Client: The target is a Streptomyces DUF4232 domain-containing protein: MSLTSSAFRRGHRVAAASLIAATALAVTAGTASAQSGSAPQPASATCAAKDLGLRLGDSDPGAGNIRYPLVFTNKGKNTCSLRGFPGVSLLAGDGQKIGAPATREGAAGQTVELAPGKSAHATLRTINEGLNDTPCWTTGKIVHVYAPNSKDAMTLRTQGLRVCGGVFTVSAVTPGTEG

The starting nanobody, numbered sequentially along its chain, is: QVQLQESGGGLVQAGGSLRLSCAASGNISNFWVMGWYRQAPGKERELVASIINVGIAKYADSVKGRFTISRDNAKNTVYLQMNSLKPEDTAVYYCAADSGSDEFTNVNNEDDYDYWGQGTQVTVSS

Predicted starting complex, target first:
């Protein structure tokens, strides 16, 4: 993320600097239309489960950790918001509970505003098998999720998510599909 | 081709009960999710209840405590037991199902269901 974010920011800064210089020369000629986008924004309602898509992104192993983005997408027609930690539990293919729910990791974060089609993600984390003496749980096939501050559970079918070493954590949501 | 067939609708007095059934037939037998939607005249279709293949159910707030969804995976059949019926429950009830995928995660979104029955009328008189 940081290298990719730096590359995107450098590219955007170069383009933005050019645009800012060009628009500074032209701003006196036609800025009336820009005013419509600067009105104060009311606080958005929390995203309802009926308007959220959910997916589990590909695993991202590194430094003994295995991370999965749990991605929420606003599929509704109105901007809505998410803030905080999703509730996440695993079930086996037969519906039996696997271990305990994910514990919270990291700061609570800021409110994420999601325009239609935009996404936020939380990071699920476990560790590589064999980093400690605790064995892996049974492979999860169903992920049971409450979006932050939601009473409505969502479920997804997954090809497999295996928690190892007794480590199963979830971050607060942040903007985008990967972190 | 997969077909969903509802049964058990009809006319009932307020406070009464009905049990809806929906049997799937055809060349697909293992739905990940089955459920019931309803549509009253002049209103949008809404989720009533859904249930995934391992028995986790979800209900609309308006029916919690009165309706119970269940399924028989061996028969590819979903049931809706409707108790303490109110005139507001009057609607056409549609069975819906889907085989599921990673993107099918929102049982509240009717656009994610690939298979639909023809509907059965439930009328609750006062």
């Amino acid at each position: 993320m940081s290298l990719t974010s730096s590359a995107f920011r450098r590219g955007h800064r170069v383009a933005a600097a050019s645009l800012i210089a060009a628009t500074a020369l032209a701003v006196t000629a036609g800025t009336a239309s820009a005013q419509s986008g600067s009105a104060p924004q009311p606080a958005s309602a929390t995203c309802a489960a009926k308007d959220l898509g959910l997916r589990l992104g590909d695993s991202d192993p590194g430094a003994g950790n295995i991370r999965y983005p749990l991605v929420f997408t606003n599929k509704g027609k109105n901007t809505c918001s998410l803030r905080g930690f999703p509730g996440v539990s695993l079930l086996a293919g037969d519906g039996q509970k696997i271990g305990a729910p994910a514990t919270r990791e990291g700061a609570a974060g800021q409110t994420v505003e999601l325009a239609p089609g935009k996404s936020a993600h939380a990071t699920l984390r476990t560790i590589n098998e064999g980093l400690n003496d605790t064995p892996c749980w049974t492979t999860g096939k169903i992920v049971h999720v409450y979006a932050p501050n939601s009473k409505d559970a969502m479920t997804l079918r997954t090809q497999g998510l295996r928690v190892c070493g007794g480590v199963f954590t979830v971050s607060a949501v942040t903007p985008g599909t990967e972190g | 081709q997969v077909q969903l067939q509802e049964s058990g609708g009809g006319l009932v007095q307020a406070g009464g009960s009905l049990r809806l059934s929906c049997a799937a037939s055809g060349n697909i037998s293992n739905f990940w999710v089955m459920g019931w939607y309803r549509q009253a005249p002049g209103k949008e279709r809404e989720l009533v209840a859904s249930i995934i293949n391992v028995g986790i159910a979800k209900y609309a707030d308006s029916v919690k405590g009165r309706f119970t969804i269940s399924r028989d995976n061996a028969k590819n059949t979903v049931y809706l037991q409707m108790n303490s019926l109110k005139p507001e429950d009057t609607a056409v009830y549609y069975c819906a199902a889907d085989s599921g995928s990673d993107e099918f995660t929102n049982v509240n979104n009717e656009d994610d269901y690939d298979y639909w029955g023809q509907g059965t009328q439930v009328t609750v008189s006062s």

Consultant: All structures and binding effects discussed here are computed, not measured.

Client: Is Ile52→Phe with Phe104→Ser bad news for binding?

Consultant: Yes, the prediction is bad news. Both original residues graze target Thr155, and Ile52 also brushes target Ile142. The mutant has no reliable pose, so neither substitution can be singled out.

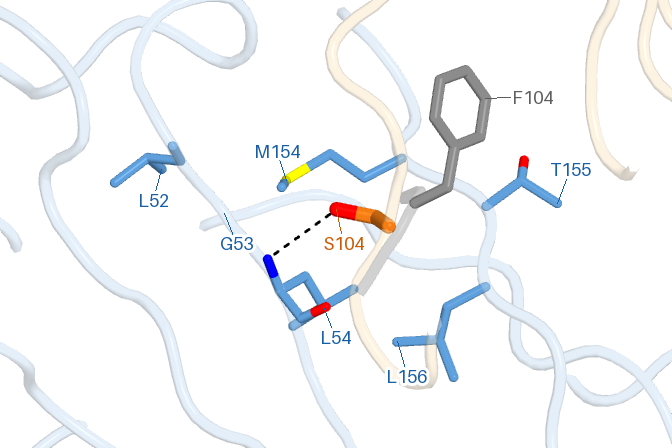
Phe104→Ser (old side chain gray, new orange) beside target residues Leu52–Leu54 and Met154–Leu156 (blue). Only one of the repeated predictions is pictured each time, with dashes for its possible hydrogen bonds; the discussion ignores those that don't recur across predictions.

Client: Suppose Trp32→Tyr and Asn109→Asp were present. Would the nanobody become a poorer binder?

Consultant: Yes, a poorer one is predicted, with no dependable placement. Trp32 rests against target Arg157, while Asn109 skims target Lys50. Disturbing either contact might be responsible.

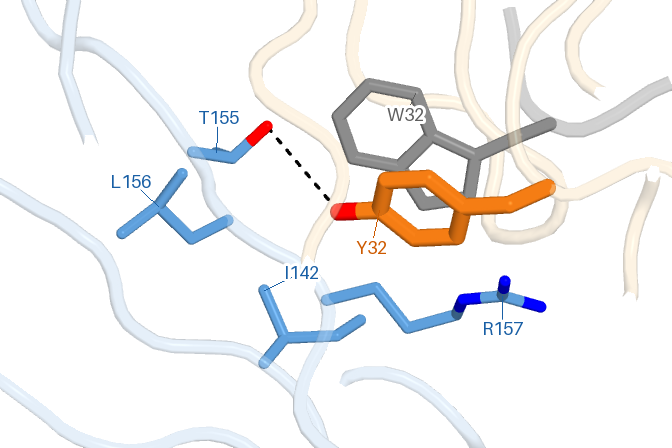
Trp32→Tyr beside target Ile142, Thr155 and Arg157.

Client: Should Trp32→Phe and Asp102→Asn go into affinity maturation?

Consultant: Yes; they are predicted to boost binding, and this mutant becomes the incumbent. In CDR1, Phe32 keeps target Arg157 and adds target Ile142 and Thr155, so a compact, nonpolar ring may fit better. Binder position 102 still only brushes that arginine, while Asn106 gains packing against target Met154. The substitutions share the credit.

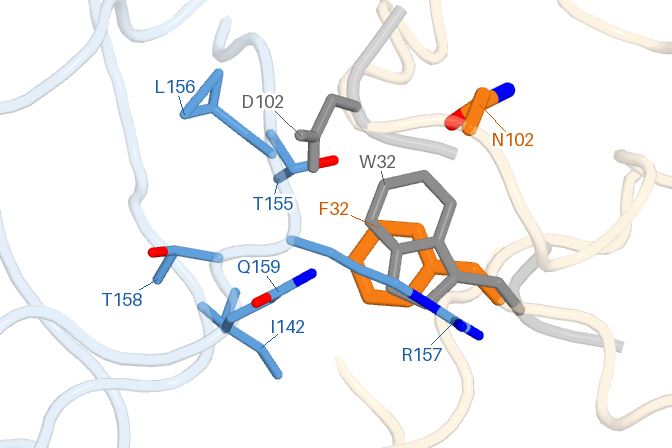
Trp32→Phe and Asp102→Asn near target Ile142, Thr155 and Arg157.

Client: What's the effect of Ile56→Val with Lys58→Ser?

Consultant: Negative, as modelled. In CDR2, Ile56 lightly touches target Leu91 and His144, and Lys58 forms a salt bridge with target Asp152. Serine lacks the charge for that pairing, which may contribute, though the mutant's pose is uncertain.

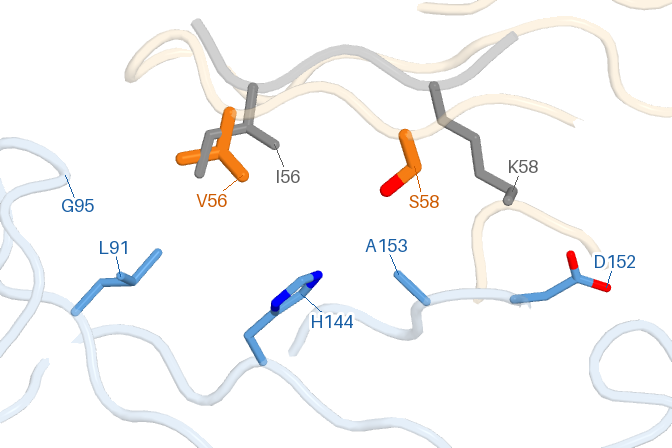
Lys58→Ser and Ile56→Val near target Leu91, His144 and Asp152.

Client: What's the likely effect of Gly100→Trp with Glu103→Gln?

Consultant: A large predicted loss in binding, with no convincing pose. In CDR3, Gly100 has a backbone hydrogen bond to target Arg157, and Glu103 grazes target Leu156 and Arg157. Tryptophan might crowd the loop or restrict a shape that glycine permits.

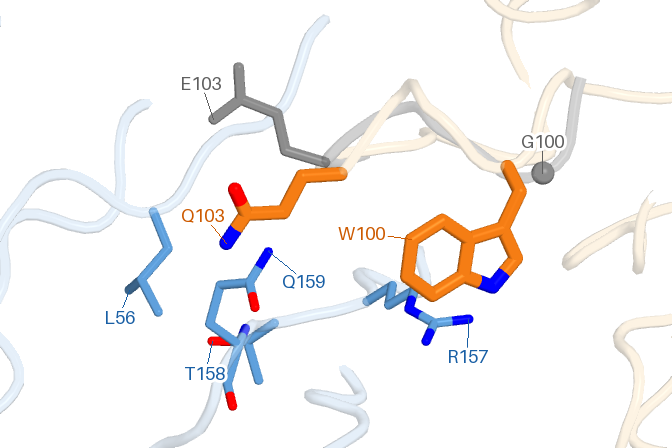
Glu103→Gln and Gly100→Trp near target Leu56 and Arg157–Gln159.

Client: Is Ser99→Thr with Thr105→Glu deleterious to binding?

Consultant: No; the pair is computed to be advantageous and joins the incumbent. Ser99 has no stable contact, whereas Thr99 gains a backbone hydrogen bond to target Arg157 as Gly100 loses its own. Glu105 gives up threonine's hydrogen bonds with target Thr155, merely brushing it and target Leu54. Binder Lys58 trades its salt bridge for a hydrogen bond to target Ala153's backbone, and Phe32 loses its packing against target Thr155. These exchanges don't clearly explain the gain.

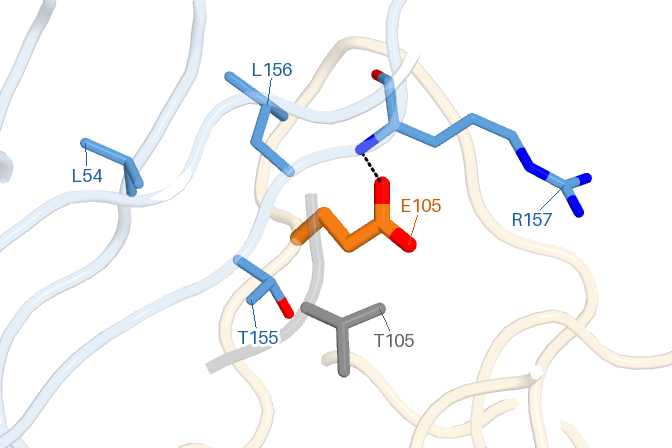
Thr105→Glu beside target Leu54 and Thr155–Arg157.

Client: Is Thr99→Asp with Glu103→Ser bad news?

Consultant: Yes, for predicted binding. Asp99 loses the hydrogen bond to target Arg157, and Ser103 loses glutamate's packing against target Arg55. The pose shifts, breaking binder Glu44's salt bridge with target Lys77. Binder Lys58 regains target Asp152 and Asn109 bonds to target Lys50's backbone, apparently without compensating.

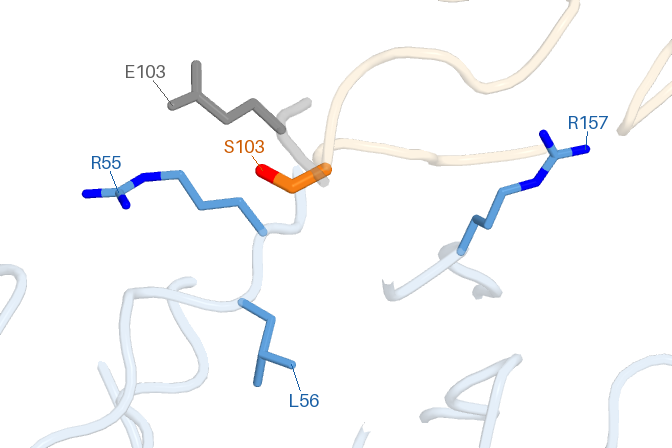
Glu103→Ser near target Arg55, Leu56 and Arg157.

Client: Suppose Asn53→Asp and Asp112→Glu were present. Would binding be poorer?

Consultant: Yes, far poorer in the prediction, with no settled pose. Asn53 skims target Ile142 and Arg157, while Asp112 forms a salt bridge with target Lys75. A new charge beside isoleucine could be costly, or the longer glutamate could misalign the bridge.

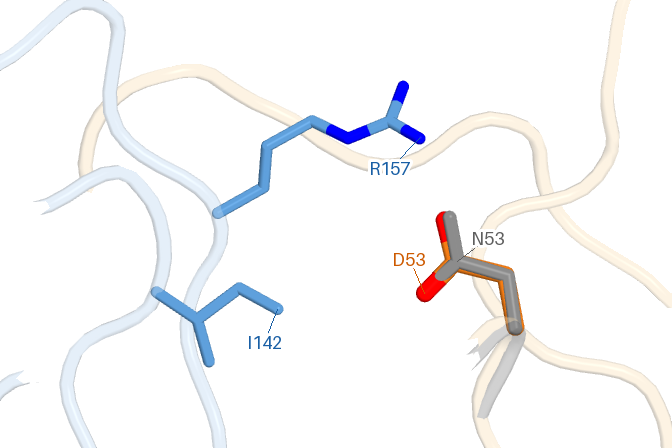
Asn53→Asp overlaid on the earlier pose, beside target Ile142 and Arg157.

Client: Should Ile56→Thr go into affinity maturation?

Consultant: No; it is expected to undermine binding severely, leaving no trustworthy pose. Although Ile56 only grazes target Leu91 and His144, this lone substitution suggests that the spot needs a larger, more hydrophobic side chain than threonine.

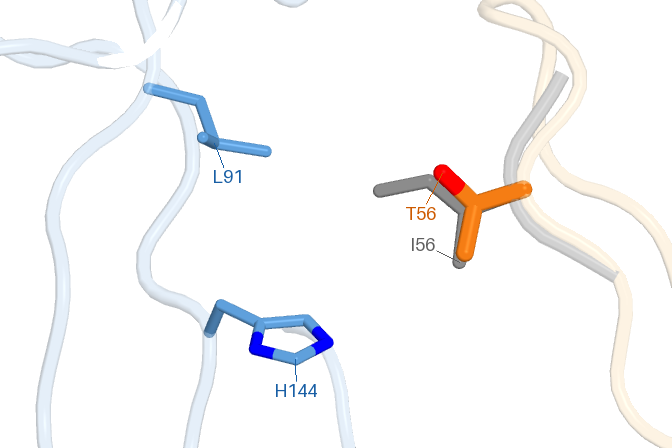
Ile56→Thr overlaid on the earlier pose, beside target Leu91 and His144.

Client: How do Asn102→Ser and Asn106→Pro affect binding?

Consultant: Negatively, and the predicted loss is large. Asn102 has no lasting contact, but Asn106 hydrogen-bonds to target Leu52's backbone and lies against target Met154. Proline may distort CDR3, though no reliable pose confirms that.

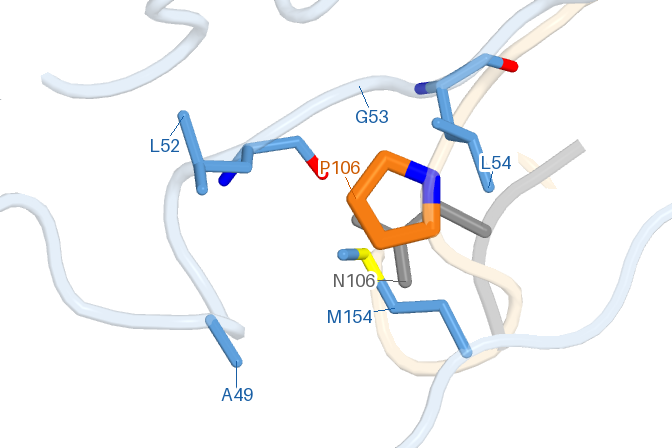
Asn106→Pro overlaid on the earlier pose, near target Ala49, Leu52 and Met154.

Client: What's the likely effect of Thr99→Trp with Asn102→Gln?

Consultant: A steep loss in modelled binding, with the placement unresolved. Asn102 has no steady partner to lose, whereas Thr99 has its backbone hydrogen bond to target Arg157. Tryptophan's bulk may disrupt that arrangement.

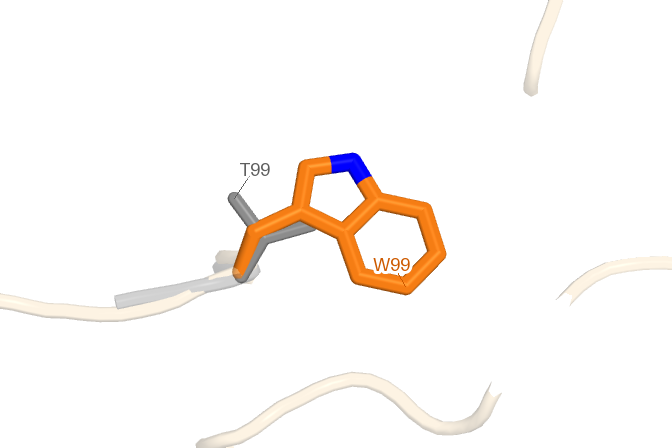
Thr99→Trp overlaid on the earlier pose, with no target residue close enough to draw.

Client: Is Ile56→Leu with Asn102→Asp deleterious?

Consultant: No, it is predicted to be about neutral, so the incumbent stays. Leu56 still brushes target Leu91 and His144, now also Thr155, consistent with hydrophobic bulk mattering here. Asp102 just reaches target Gln159. Binder Asn108 and Asn109 gain hydrogen bonds to the backbones of target Ala153 and Lys50, without evident benefit.

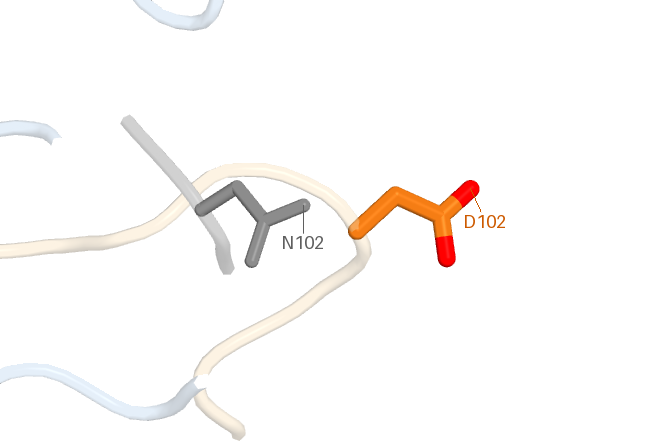
Asn102→Asp, with the old binder overlaid on the new pose and no target residue close enough to draw.

Client: Is Glu103→Gln with Asn106→Asp bad news?

Consultant: Yes, weaker binding is expected. Gln103 preserves the packing against target Arg55. Asp106 keeps target Met154 but loses the hydrogen bond to target Leu52's backbone, plausibly because aspartate lacks asparagine's amide donor.

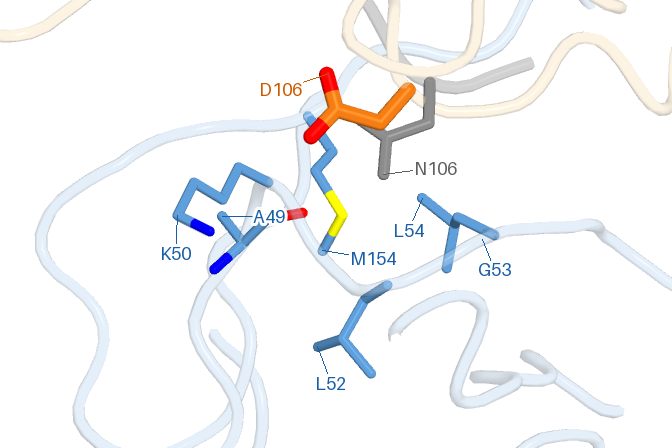
Asn106→Asp near target Ala49, Leu52 and Met154.

Client: Suppose Asn53→Leu and Phe104→His were present. Would this be a poorer binder?

Consultant: Yes, as computed. Leu53 still grazes target Arg157 but no longer Ile142. His104 keeps a light touch on target Leu54 and adds one on Arg55. Such faint changes don't explain the loss.

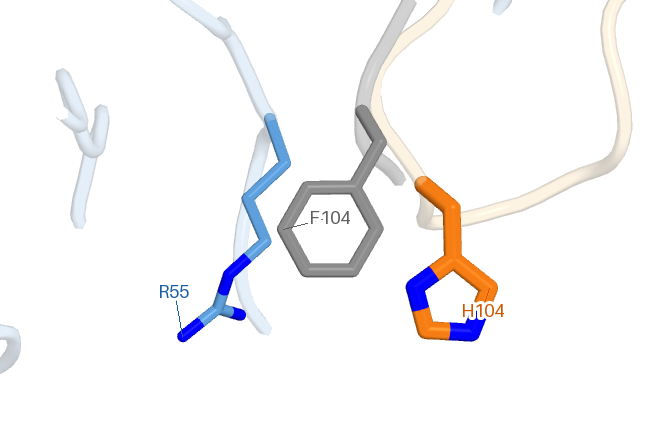
Phe104→His beside target Arg55, with the old binder overlaid on the new pose.

Client: Should Asn30→Asp and Asn106→Val go into affinity maturation?

Consultant: Yes; predicted binding improves, and both enter the incumbent. CDR1 position 30, previously without a steady partner, forms a salt bridge with target Arg157, and Phe32 regains target Thr155. Val106 surrenders asparagine's contacts with target Leu52 and Met154, only skimming Thr155. The new charge pair may outweigh that loss, but neither substitution appears alone.

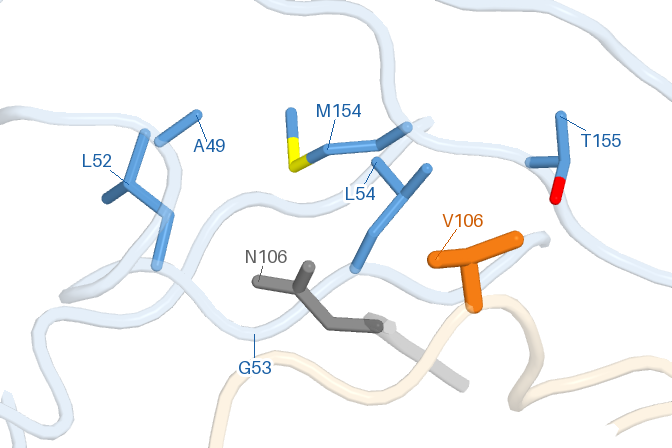
Asn106→Val near target Leu52, Met154 and Thr155.

Client: What's the effect of Ile52→Thr with Asn108→His?

Consultant: Negative, strongly so in the prediction, and no credible pose emerges. Binder Ile52 sits against target Ile142 and Thr155, and Asn108 against target Lys50. Threonine may weaken the hydrophobic packing, or histidine's ring may fit poorly.

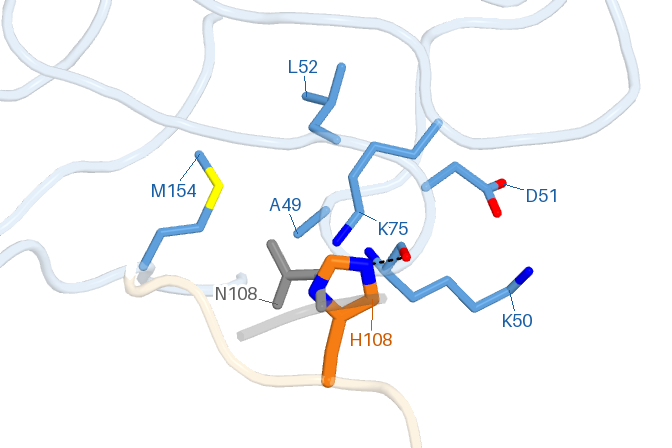
Asn108→His near target Ala49–Leu52, Lys75 and Met154.

Client: What's the likely effect of Phe104→Asn?

Consultant: A gain in predicted binding, making this mutant the incumbent. Phe104 only brushes target Leu54, Leu156 and Arg157. Asn104 forms backbone-to-backbone hydrogen bonds with target Leu56 and Arg157, nestles against Leu56 and Thr158, and hydrogen-bonds to that threonine. The pose shifts: binder Val106 pairs backbones with target Leu54, and Glu103 meets target Arg157 and Gln159, while Phe32 loses target Thr155 and Lys58 loses its bond to target Ala153. Since histidine and serine accompany losses in double mutants, asparagine's particular shape may matter beyond its polarity.

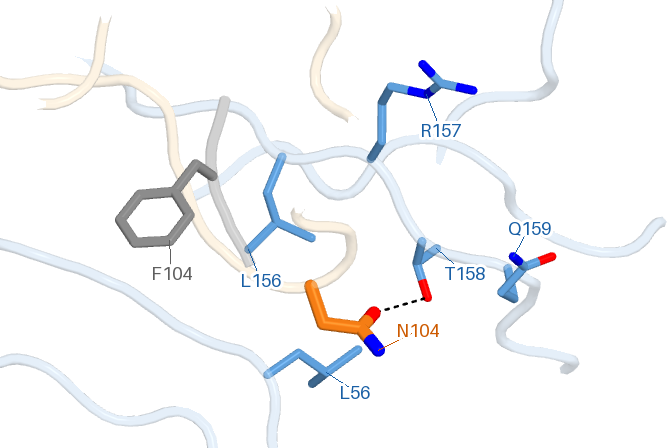
Phe104→Asn near target Leu56, Arg157 and Thr158, with the old binder overlaid on the new pose.

Client: Which design is best overall?

Consultant: This incumbent, carrying Asn30→Asp, Trp32→Phe, Ser99→Thr, Asp102→Asn, Phe104→Asn, Thr105→Glu and Asn106→Val. Its interface is confidently modelled, and it is predicted to bind far better than the start: QVQLQESGGGLVQAGGSLRLSCAASGNISDFFVMGWYRQAPGKERELVASIINVGIAKYADSVKGRFTISRDNAKNTVYLQMNSLKPEDTAVYYCAADTGSNENEVVNNEDDYDYWGQGTQVTVSS

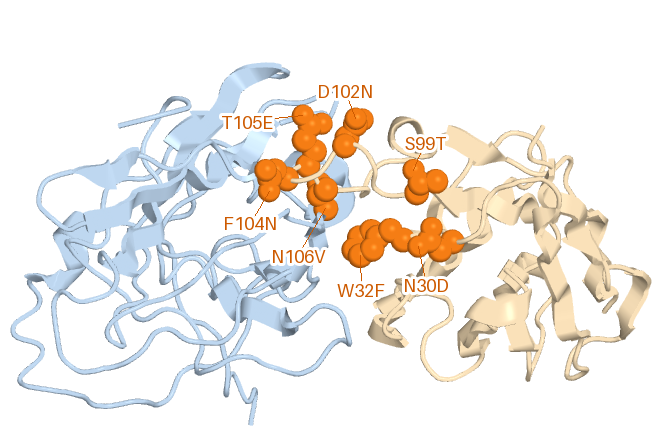
The final complex, with the target pale blue, the binder pale orange and substituted side chains as orange spheres.

Client: What does this target want from a binder?

Consultant: The predictions favor hydrophobic side chains around target Ile142, supplied by binder Phe32, Ile52 and Val54, plus isoleucine or leucine at binder position 56. They also favor a CDR3 that pairs with the target's backbone through compact residues, Asn104 and Val106.

Target Arg157 is a hub, receiving Phe32's ring, Glu103's negative charge and backbone hydrogen bonds involving Thr99 and Asn104. Polar binder residues Asn108 and Asn109 bond to the backbone around target Lys50, and acidic Asp112 pairs with target Lys75.

The predictions argue against threonine at binder position 56. With less certainty, because the substitutions come in pairs, they also disfavor tryptophan at 99 or 100, proline or aspartate at 106, and the replacements tried for binder Ile52, Asn53, Glu103, Asn108 and Asp112.